# Sequence edits in a nanobody against ribonuclease VapC

The target is ribonuclease VapC from Microbacteriaceae.

Target sequence: MIIVDTNVWSESLRPQPDQAVLAWLREQHREAHLAVTTVHELQFGVLNMPEGARKESLERAVSRMLVQLAPRVISYDYAAAIAHAELRHHARETGRAISSEDGQILAIAALNGASIATRNVRDFDGFGVPIVNPWEAS

Starting nanobody, numbered sequentially along the chain: EVQLVESGGGLVQAGGSLRLSCVASGIDSRLNLMAWYRQPPGNERDWVATILTSGTNYADSVKGRFTVSRDNAKNTLYLQMNSLEPEDTATYYCWDTLRRIWGQGTLVTVSS

The two are predicted to dock like this:
Amino acid sequence: MIIVDTNVWSESLRPQPDQAVLAWLREQHREAHLAVTTVHELQFGVLNMPEGARKESLERAVSRMLVQLAPRVISYDYAAAIAHAELRHHARETGRAISSEDGQILAIAALNGASIATRNVRDFDGFGVPIVNPWEAS
Amino acid sequence: EVQLVESGGGLVQAGGSLRLSCVASGIDSRLNLMAWYRQPPGNERDWVATILTSGTNYADSVKGRFTVSRDNAKNTLYLQMNSLEPEDTATYYCWDTLRRIWGQGTLVTVSS
Repeated sequence: MIIVDTNVWSESLRPQPDQAVLAWLREQHREAHLAVTTVHELQFGVLNMPEGARKESLERAVSRMLVQLAPRVISYDYAAAIAHAELRHHARETGRAISSEDGQILAIAALNGASIATRNVRDFDGFGVPIVNPWEAS
Repeated sequence: EVQLVESGGGLVQAGGSLRLSCVASGIDSRLNLMAWYRQPPGNERDWVATILTSGTNYADSVKGRFTVSRDNAKNTLYLQMNSLEPEDTATYYCWDTLRRIWGQGTLVTVSS
């Protein structure tokens, strides 16, 4: 299982996406999952766009993507909240900053024995979860 | 120095039970965000369970058959394995997620 971070999914929605990232997503299609946190971030990102044809186009694209990915969305449940609290406590004890969103993704990954695919390796490194960067996974 | 030592592996017939132990030395008595993994012969390590302060999350393949418990006074994590099947044959490892420490592993062989 690979929890694919928002920035990787967002790359596939860009006008000229990085072809290495698209190839990586195709190769990992059986293992690729997303945290419910990513659902929230994708939807909020579209809602924040200026009104116009570009927003309407991305609304449709994100909606189609989320329908196809629905069986692969991992919820932030009670167990994830406990794991998240333990990760956050560890971050505090070691002087490490972690955002609420990244902490949720880490918790879901740790809880499910998953790795994380992200562009922002530094945001997740050091918490005992394997990290892969699809831009560099060639 | 921090170490994890698994024990309790062995040969068992299908349908049987085993209890594995993971003893932690040099760690705070809290056994939090620990995990069990297994490596079948010639395969990669598979996730089995993640152990939290309150509760456990299990892989679908072991739900209802495997149960994790802990004894914080002994710094020991347990894996009770019931209704064992030949596909449960593997080396079992405990993992400390936050410290990134693997145990040495203990072999479980399930004969048909």

The structures and the effect of each edit were computed, inferred from a structure prediction model's confidence in the interface rather than measured, so whether any design binds is unknown.

## 1. Positions 33 and 97

This candidate carried two edits to the starting nanobody, the first working design: L to N at position 33, in CDR1, and T to W at position 97, in CDR3. In the working design, binder L33 packed against target A83 and L87 and made a backbone hydrogen bond to target E86, while binder T97 lay against target G128. The candidate scored far below the working design, which was kept. The model settled on no reliable placement, so there are no new contacts to describe. Swapping a nonpolar side chain for a polar one beside A83 and L87 may have hurt, but the bulky tryptophan could equally be responsible.

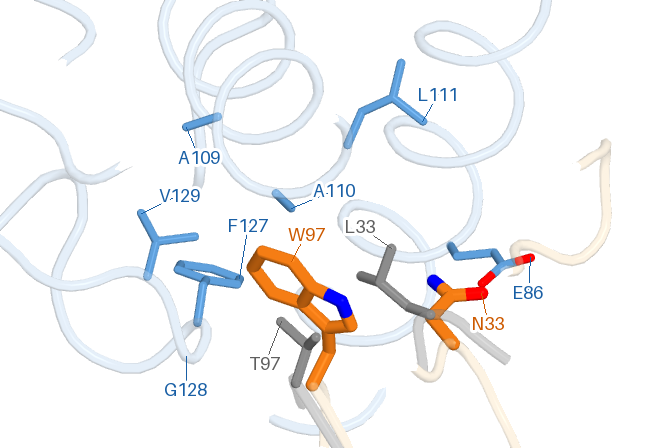
Binder edits L33N and T97W, laid onto the earlier design's pose, with old side chains in gray, new ones in orange and target residues, including E86, A110, L111 and G128, in blue. Here and below, any dashes link polar atoms that lie close in one sampled model; some don't hold up in repeat predictions, and the text doesn't count them.

## 2. Position 98

The edit was L to W at position 98, in CDR3. Binder L98 had packed against target H90. In the prediction the candidate came out far behind, and the working design stayed as it was. With tryptophan, the model no longer placed the nanobody with confidence. The likeliest reason is size: both side chains are largely nonpolar, but tryptophan is much larger and may not fit the space leucine filled.

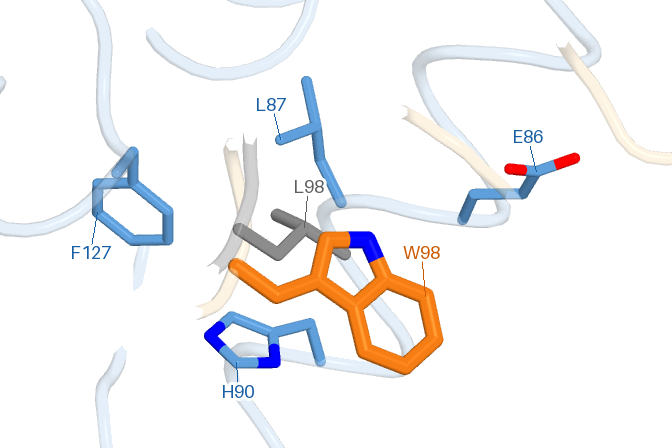
Binder edit L98W near target residues E86, L87, H90 and F127.

## 3. Position 95

Here the edit was W to K at position 95, in CDR3, where the binder's tryptophan had packed against target G128. The candidate outperformed the working design in silico by a clear margin and took its place. The new K95 side chain formed a hydrogen bond to the backbone of G128. Glycine offers no side chain for a large aromatic ring to grip, so a polar contact with its backbone may be the better use of this position.

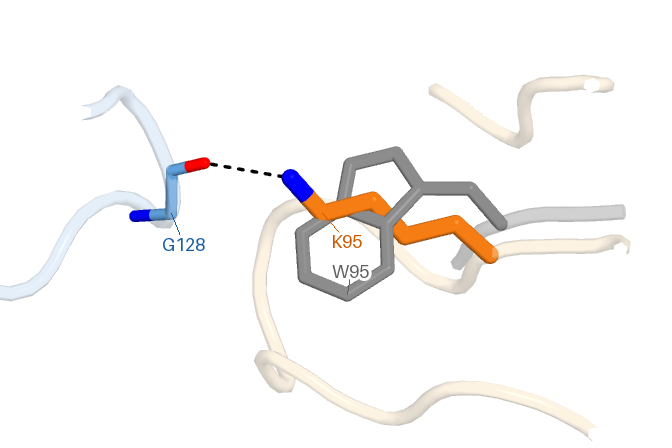
Binder edit W95K near target residue G128.

## 4. Position 57

Next came N to L at position 57, in CDR2, made on the design carrying K95. Binder N57 had been well occupied: its side chain hydrogen-bonded to the backbone of target L111 and to target N112, and it also packed against L111. The candidate scored far below the working design, which did not change. No dependable interface was modelled. Leucine is close to asparagine in size but cannot form side-chain hydrogen bonds, and their loss probably explains much of the drop.

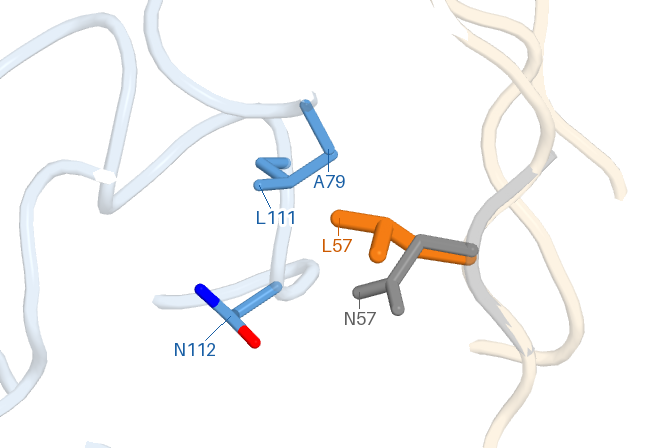
Binder edit N57L, laid onto the earlier design's pose, near target residues A79, L111 and N112.

## 5. Position 97

This candidate had T to F at position 97, in CDR3. Binder T97 had rested against target G128. The edit left the candidate plainly behind in the prediction, and the working design was retained. This time the interface was still modelled, and F97 reached more of the target than threonine had, packing against A110, G128 and V129. Elsewhere, however, binder L33 lost its packing on target A83, and binder T53 lost its packing on target E86. The larger ring may have gained its own contacts at the expense of its neighbors'.

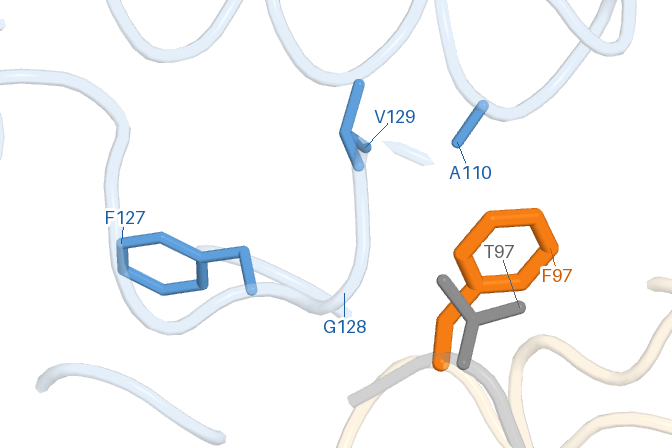
Binder edit T97F near target residues A110, F127, G128 and V129.

## 6. Position 50

The edit was T to M at position 50, in CDR2. The side chain of binder T50 had hydrogen-bonded to the backbone of target A110 and L111, and it had packed against L111. The candidate underperformed in silico by a wide margin, so the working design carried on unchanged. The model gave no trustworthy arrangement of the two chains. Methionine is longer than threonine and lacks its hydroxyl group, so it could not have kept those polar contacts.

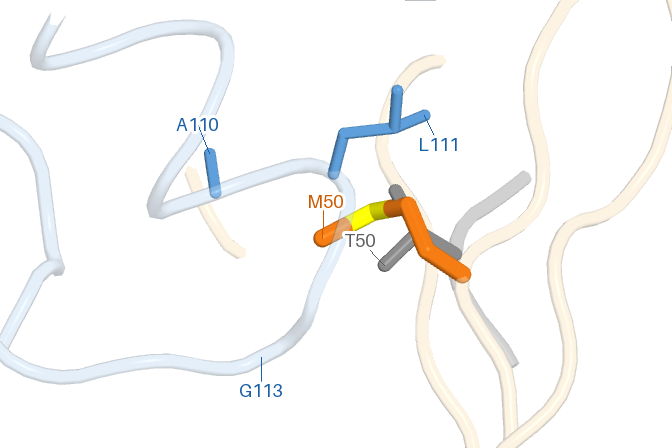
Binder edit T50M near target residues A110, L111 and G113.

## 7. Positions 57 and 97

Two edits were combined: N to D at position 57, in CDR2, and T to A at position 97, in CDR3. Binder N57 bonded to the L111 backbone and to N112 of the target, and also packed on L111; binder T97 touched target G128. Far below the working design is where this candidate scored, and it was set aside. The predicted complex was too uncertain to yield contacts. Aspartate matches asparagine in size but adds a negative charge, which may have been unwelcome, though the pairing hides how much either edit contributed.

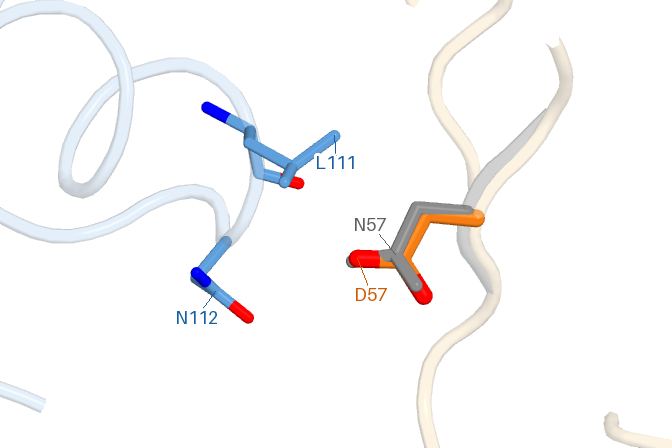
Binder edit N57D, laid onto the earlier design's pose, near target residues L111 and N112.

## 8. Positions 33 and 50

The pair here was L to Y at position 33, in CDR1, and T to N at position 50, in CDR2. Binder L33 packed against target A83, E86 and L87, with a backbone hydrogen bond to E86; binder T50 bonded to the backbone of A110 and L111. Again the candidate came out far behind, leaving the working design in place. No firm placement emerged. Tyrosine is bulkier and more polar than leucine, which may have disturbed the packing, but the effect of N50 cannot be separated from it.

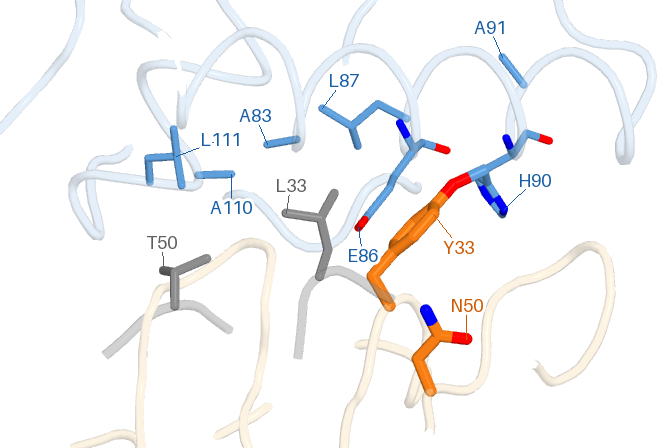
Binder edits L33Y and T50N near target residues including A83, E86, L87, A110 and L111.

## 9. Position 97

The edit was T to E at position 97, in CDR3, replacing the small side chain that lay against target G128. In silico the candidate underperformed by a large margin, and the working design held. The model lost confidence in the interface altogether. Glutamate is larger than threonine and negatively charged, and G128 has no side chain that could balance that charge, which may be why it fared badly.

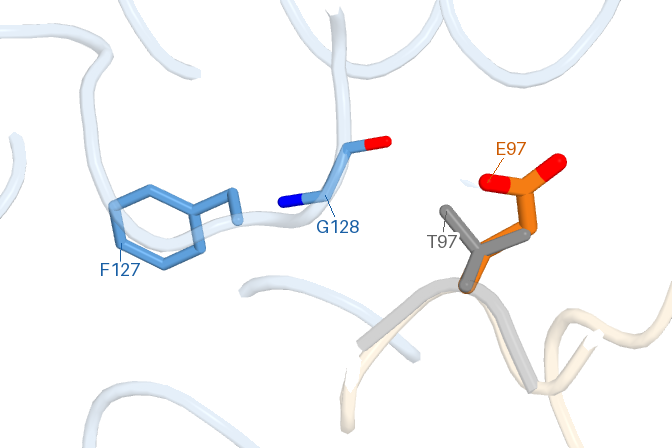
Binder edit T97E, laid onto the earlier design's pose, near target residues F127 and G128.

## 10. Positions 50 and 98

This candidate joined T to N at position 50, in CDR2, with L to F at position 98, in CDR3. Binder T50 supplied hydrogen bonds to the backbone of target A110 and L111, and binder L98 packed against target L87 and H90. The result was a score far below that of the working design, which was kept. No contacts could be read from the uncertain prediction. Phenylalanine is nonpolar like leucine but larger, so crowding is possible; with both positions altered, the cause stays open.

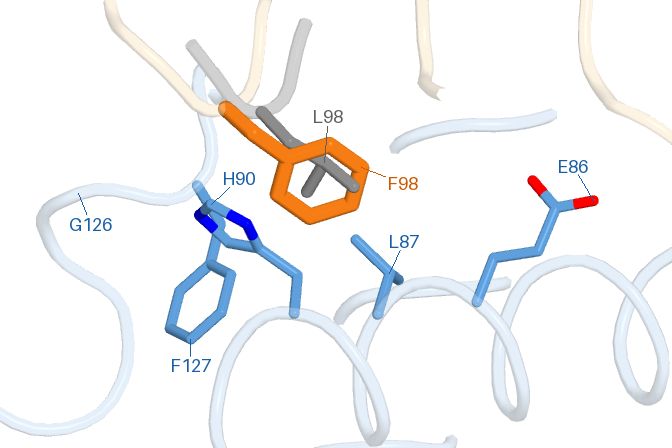
Binder edit L98F near target residues E86, L87, H90, G126 and F127.

## 11. Position 100

R to K at position 100, in CDR3, was the only edit. Binder R100 had packed against target G126 and G128. The candidate scored level with the working design, and without a gain it was not carried forward. K100 kept the contact with G128 but not the one with G126. Both side chains are long and positively charged, which probably explains why so little changed.

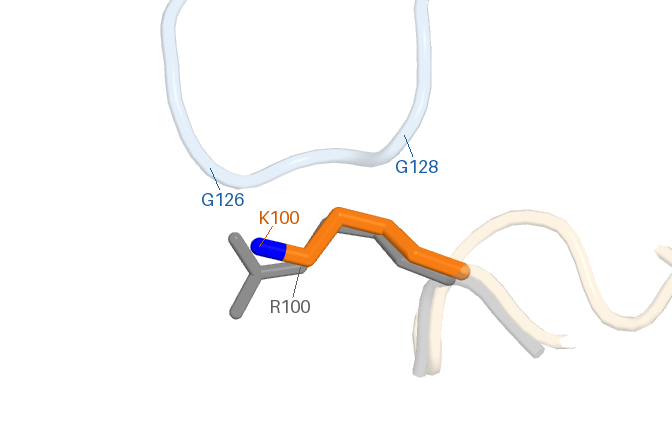
Binder edit R100K near target residues G126 and G128.

## 12. Positions 32 and 52

Two edits came together: N to R at position 32, in CDR1, and L to A at position 52, in CDR2. Binder N32 had packed against target E86, and binder L52 against A79, I82, A83 and L111. The candidate came out clearly ahead in the prediction and became the working design. R32 formed a salt bridge with target E93, while A52 kept only I82 and A83. Binder L98 gained packing on E86, whereas T50 lost its bond to the L111 backbone and T53 its packing on E86. The new pairing of opposite charges is a plausible source of the gain, but the two edits were not tested apart.

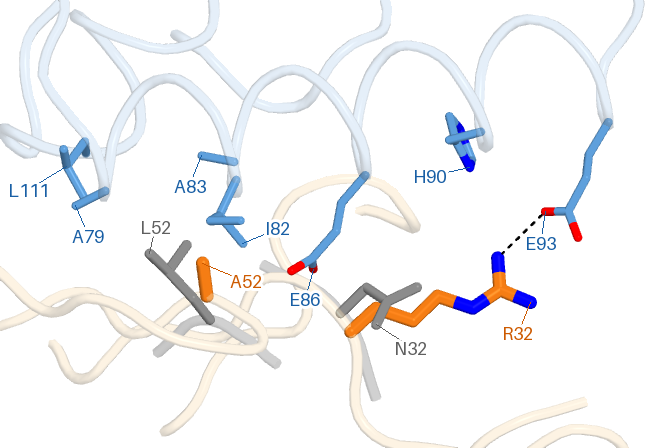
Binder edits N32R and L52A near target residues including I82, A83, E86 and E93.

## 13. Positions 55 and 98

On the design carrying R32 and A52, the edits were G to D at position 55, in CDR2, and L to T at position 98, in CDR3. Binder G55 made only slight contact with target A79. Binder L98 packed against E86, L87 and H90, with a backbone hydrogen bond to H90. The candidate underperformed heavily in silico, and the working design stood. The model proposed no interface it could support. Threonine is smaller and more polar than leucine, so lost packing may have mattered, although D55 may also have contributed.

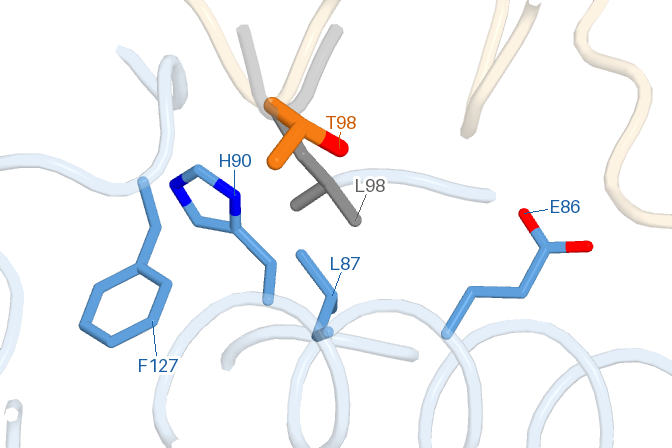
Binder edit L98T near target residues E86, L87, H90 and F127.

## 14. Positions 53 and 57

Both edits fell in CDR2: T to G at position 53 and N to R at position 57. Binder T53 hydrogen-bonded to target E86 through both its backbone and its side chain. Binder N57 bonded to the L111 backbone and to N112, and packed on L111. The candidate scored clearly above the working design and replaced it. R57 formed a salt bridge with target D77 while keeping its packing on L111 and its bond to N112; G53 made only slight contact with I82. Binder T50 regained its bond to the L111 backbone but lost the one to A110, and L33 lost its backbone bond to E86. The new salt bridge may have outweighed the lost bonds, though the edits were not separated.

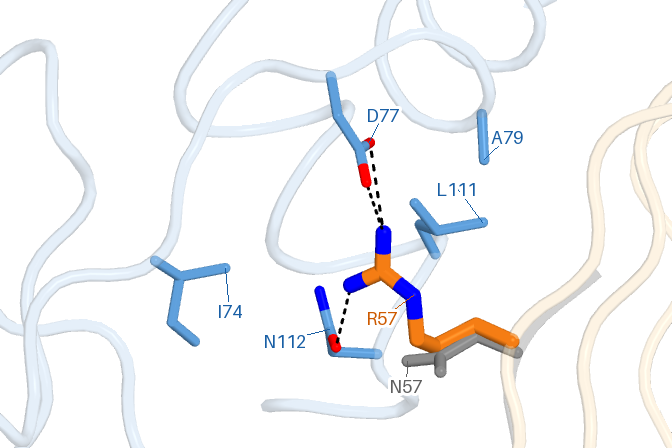
Binder edit N57R near target residues I74, D77, A79, L111 and N112.

## 15. Position 33

The edit was L to K at position 33, in CDR1, where the binder's leucine packed against target A83 and A110. The candidate fell far behind in the prediction, and the working design was kept. No reliable pose was found for it. A charged lysine is poorly suited to a place between two alanines, which offer it neither an opposite charge nor a side-chain hydrogen bond.

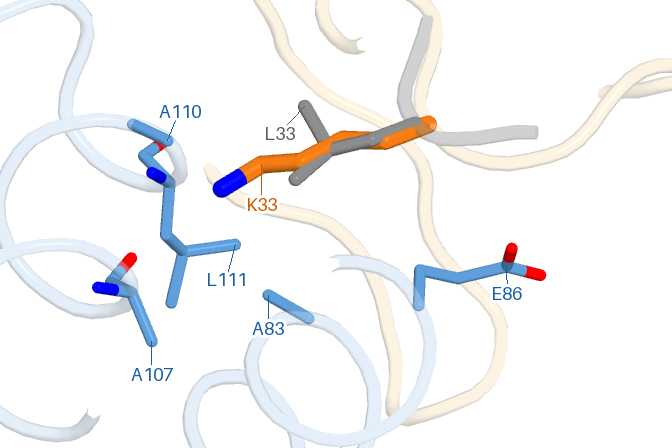
Binder edit L33K, laid onto the earlier design's pose, near target residues A83, E86, A107, A110 and L111.

## The best design

The best design was the one reached with G53 and R57. It carried five changes from the start (N32R, L52A, T53G, N57R and W95K) and scored far above it.

Best design: EVQLVESGGGLVQAGGSLRLSCVASGIDSRLRLMAWYRQPPGNERDWVATIAGSGTRYADSVKGRFTVSRDNAKNTLYLQMNSLEPEDTATYYCKDTLRRIWGQGTLVTVSS

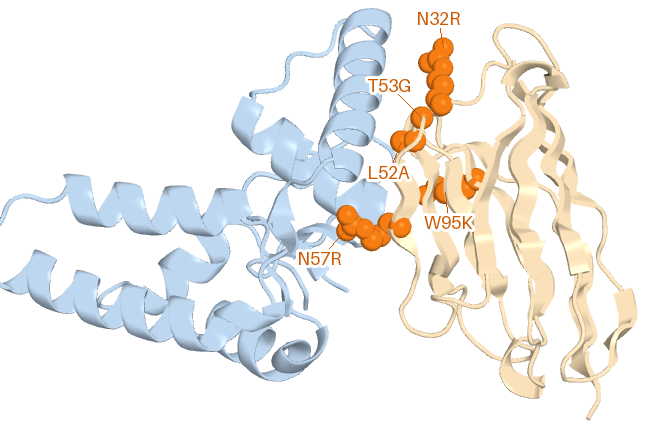
The whole complex, with the target in pale blue, the binder in pale orange and the side chains that differ from the start shown as orange spheres.

## What this target wants from a binder

The predictions favor positive charge facing the target's acidic residues. In the best design, binder R32 pairs with E93, R57 with D77, and the unedited R30 with E86. R32 and R57 each arrived with a second edit, so their separate worth is unproven. The same doubt covers A52 and G53, which were at least tolerated in that company.

Between the charged contacts, the predictions favor a compact nonpolar side chain at two places. Leucine at position 33 rests on A83 and A110, and lysine there was strongly disfavored. Leucine at position 98 packs among E86, L87, H90 and F127, and tryptophan there was strongly disfavored. The other replacements at these positions also did badly, but always alongside another edit.

Polar contacts matter along the stretch from A110 to N112. Position 50 favors threonine, which bonds to the L111 backbone; methionine failed there, and asparagine was tried only in losing pairs. Position 57 needs a side chain that can hydrogen-bond, as asparagine and arginine do and leucine cannot. Aspartate was part of a losing pair.

Around G128, lysine at position 95 was favored over tryptophan, and position 100 accepted arginine or lysine about equally. Position 97 is best left as threonine: phenylalanine and glutamate each lowered the score on their own. In short, the predictions advise against bulk at positions 97 and 98, charge at position 33, and the loss of hydrogen-bonding side chains at positions 50 and 57.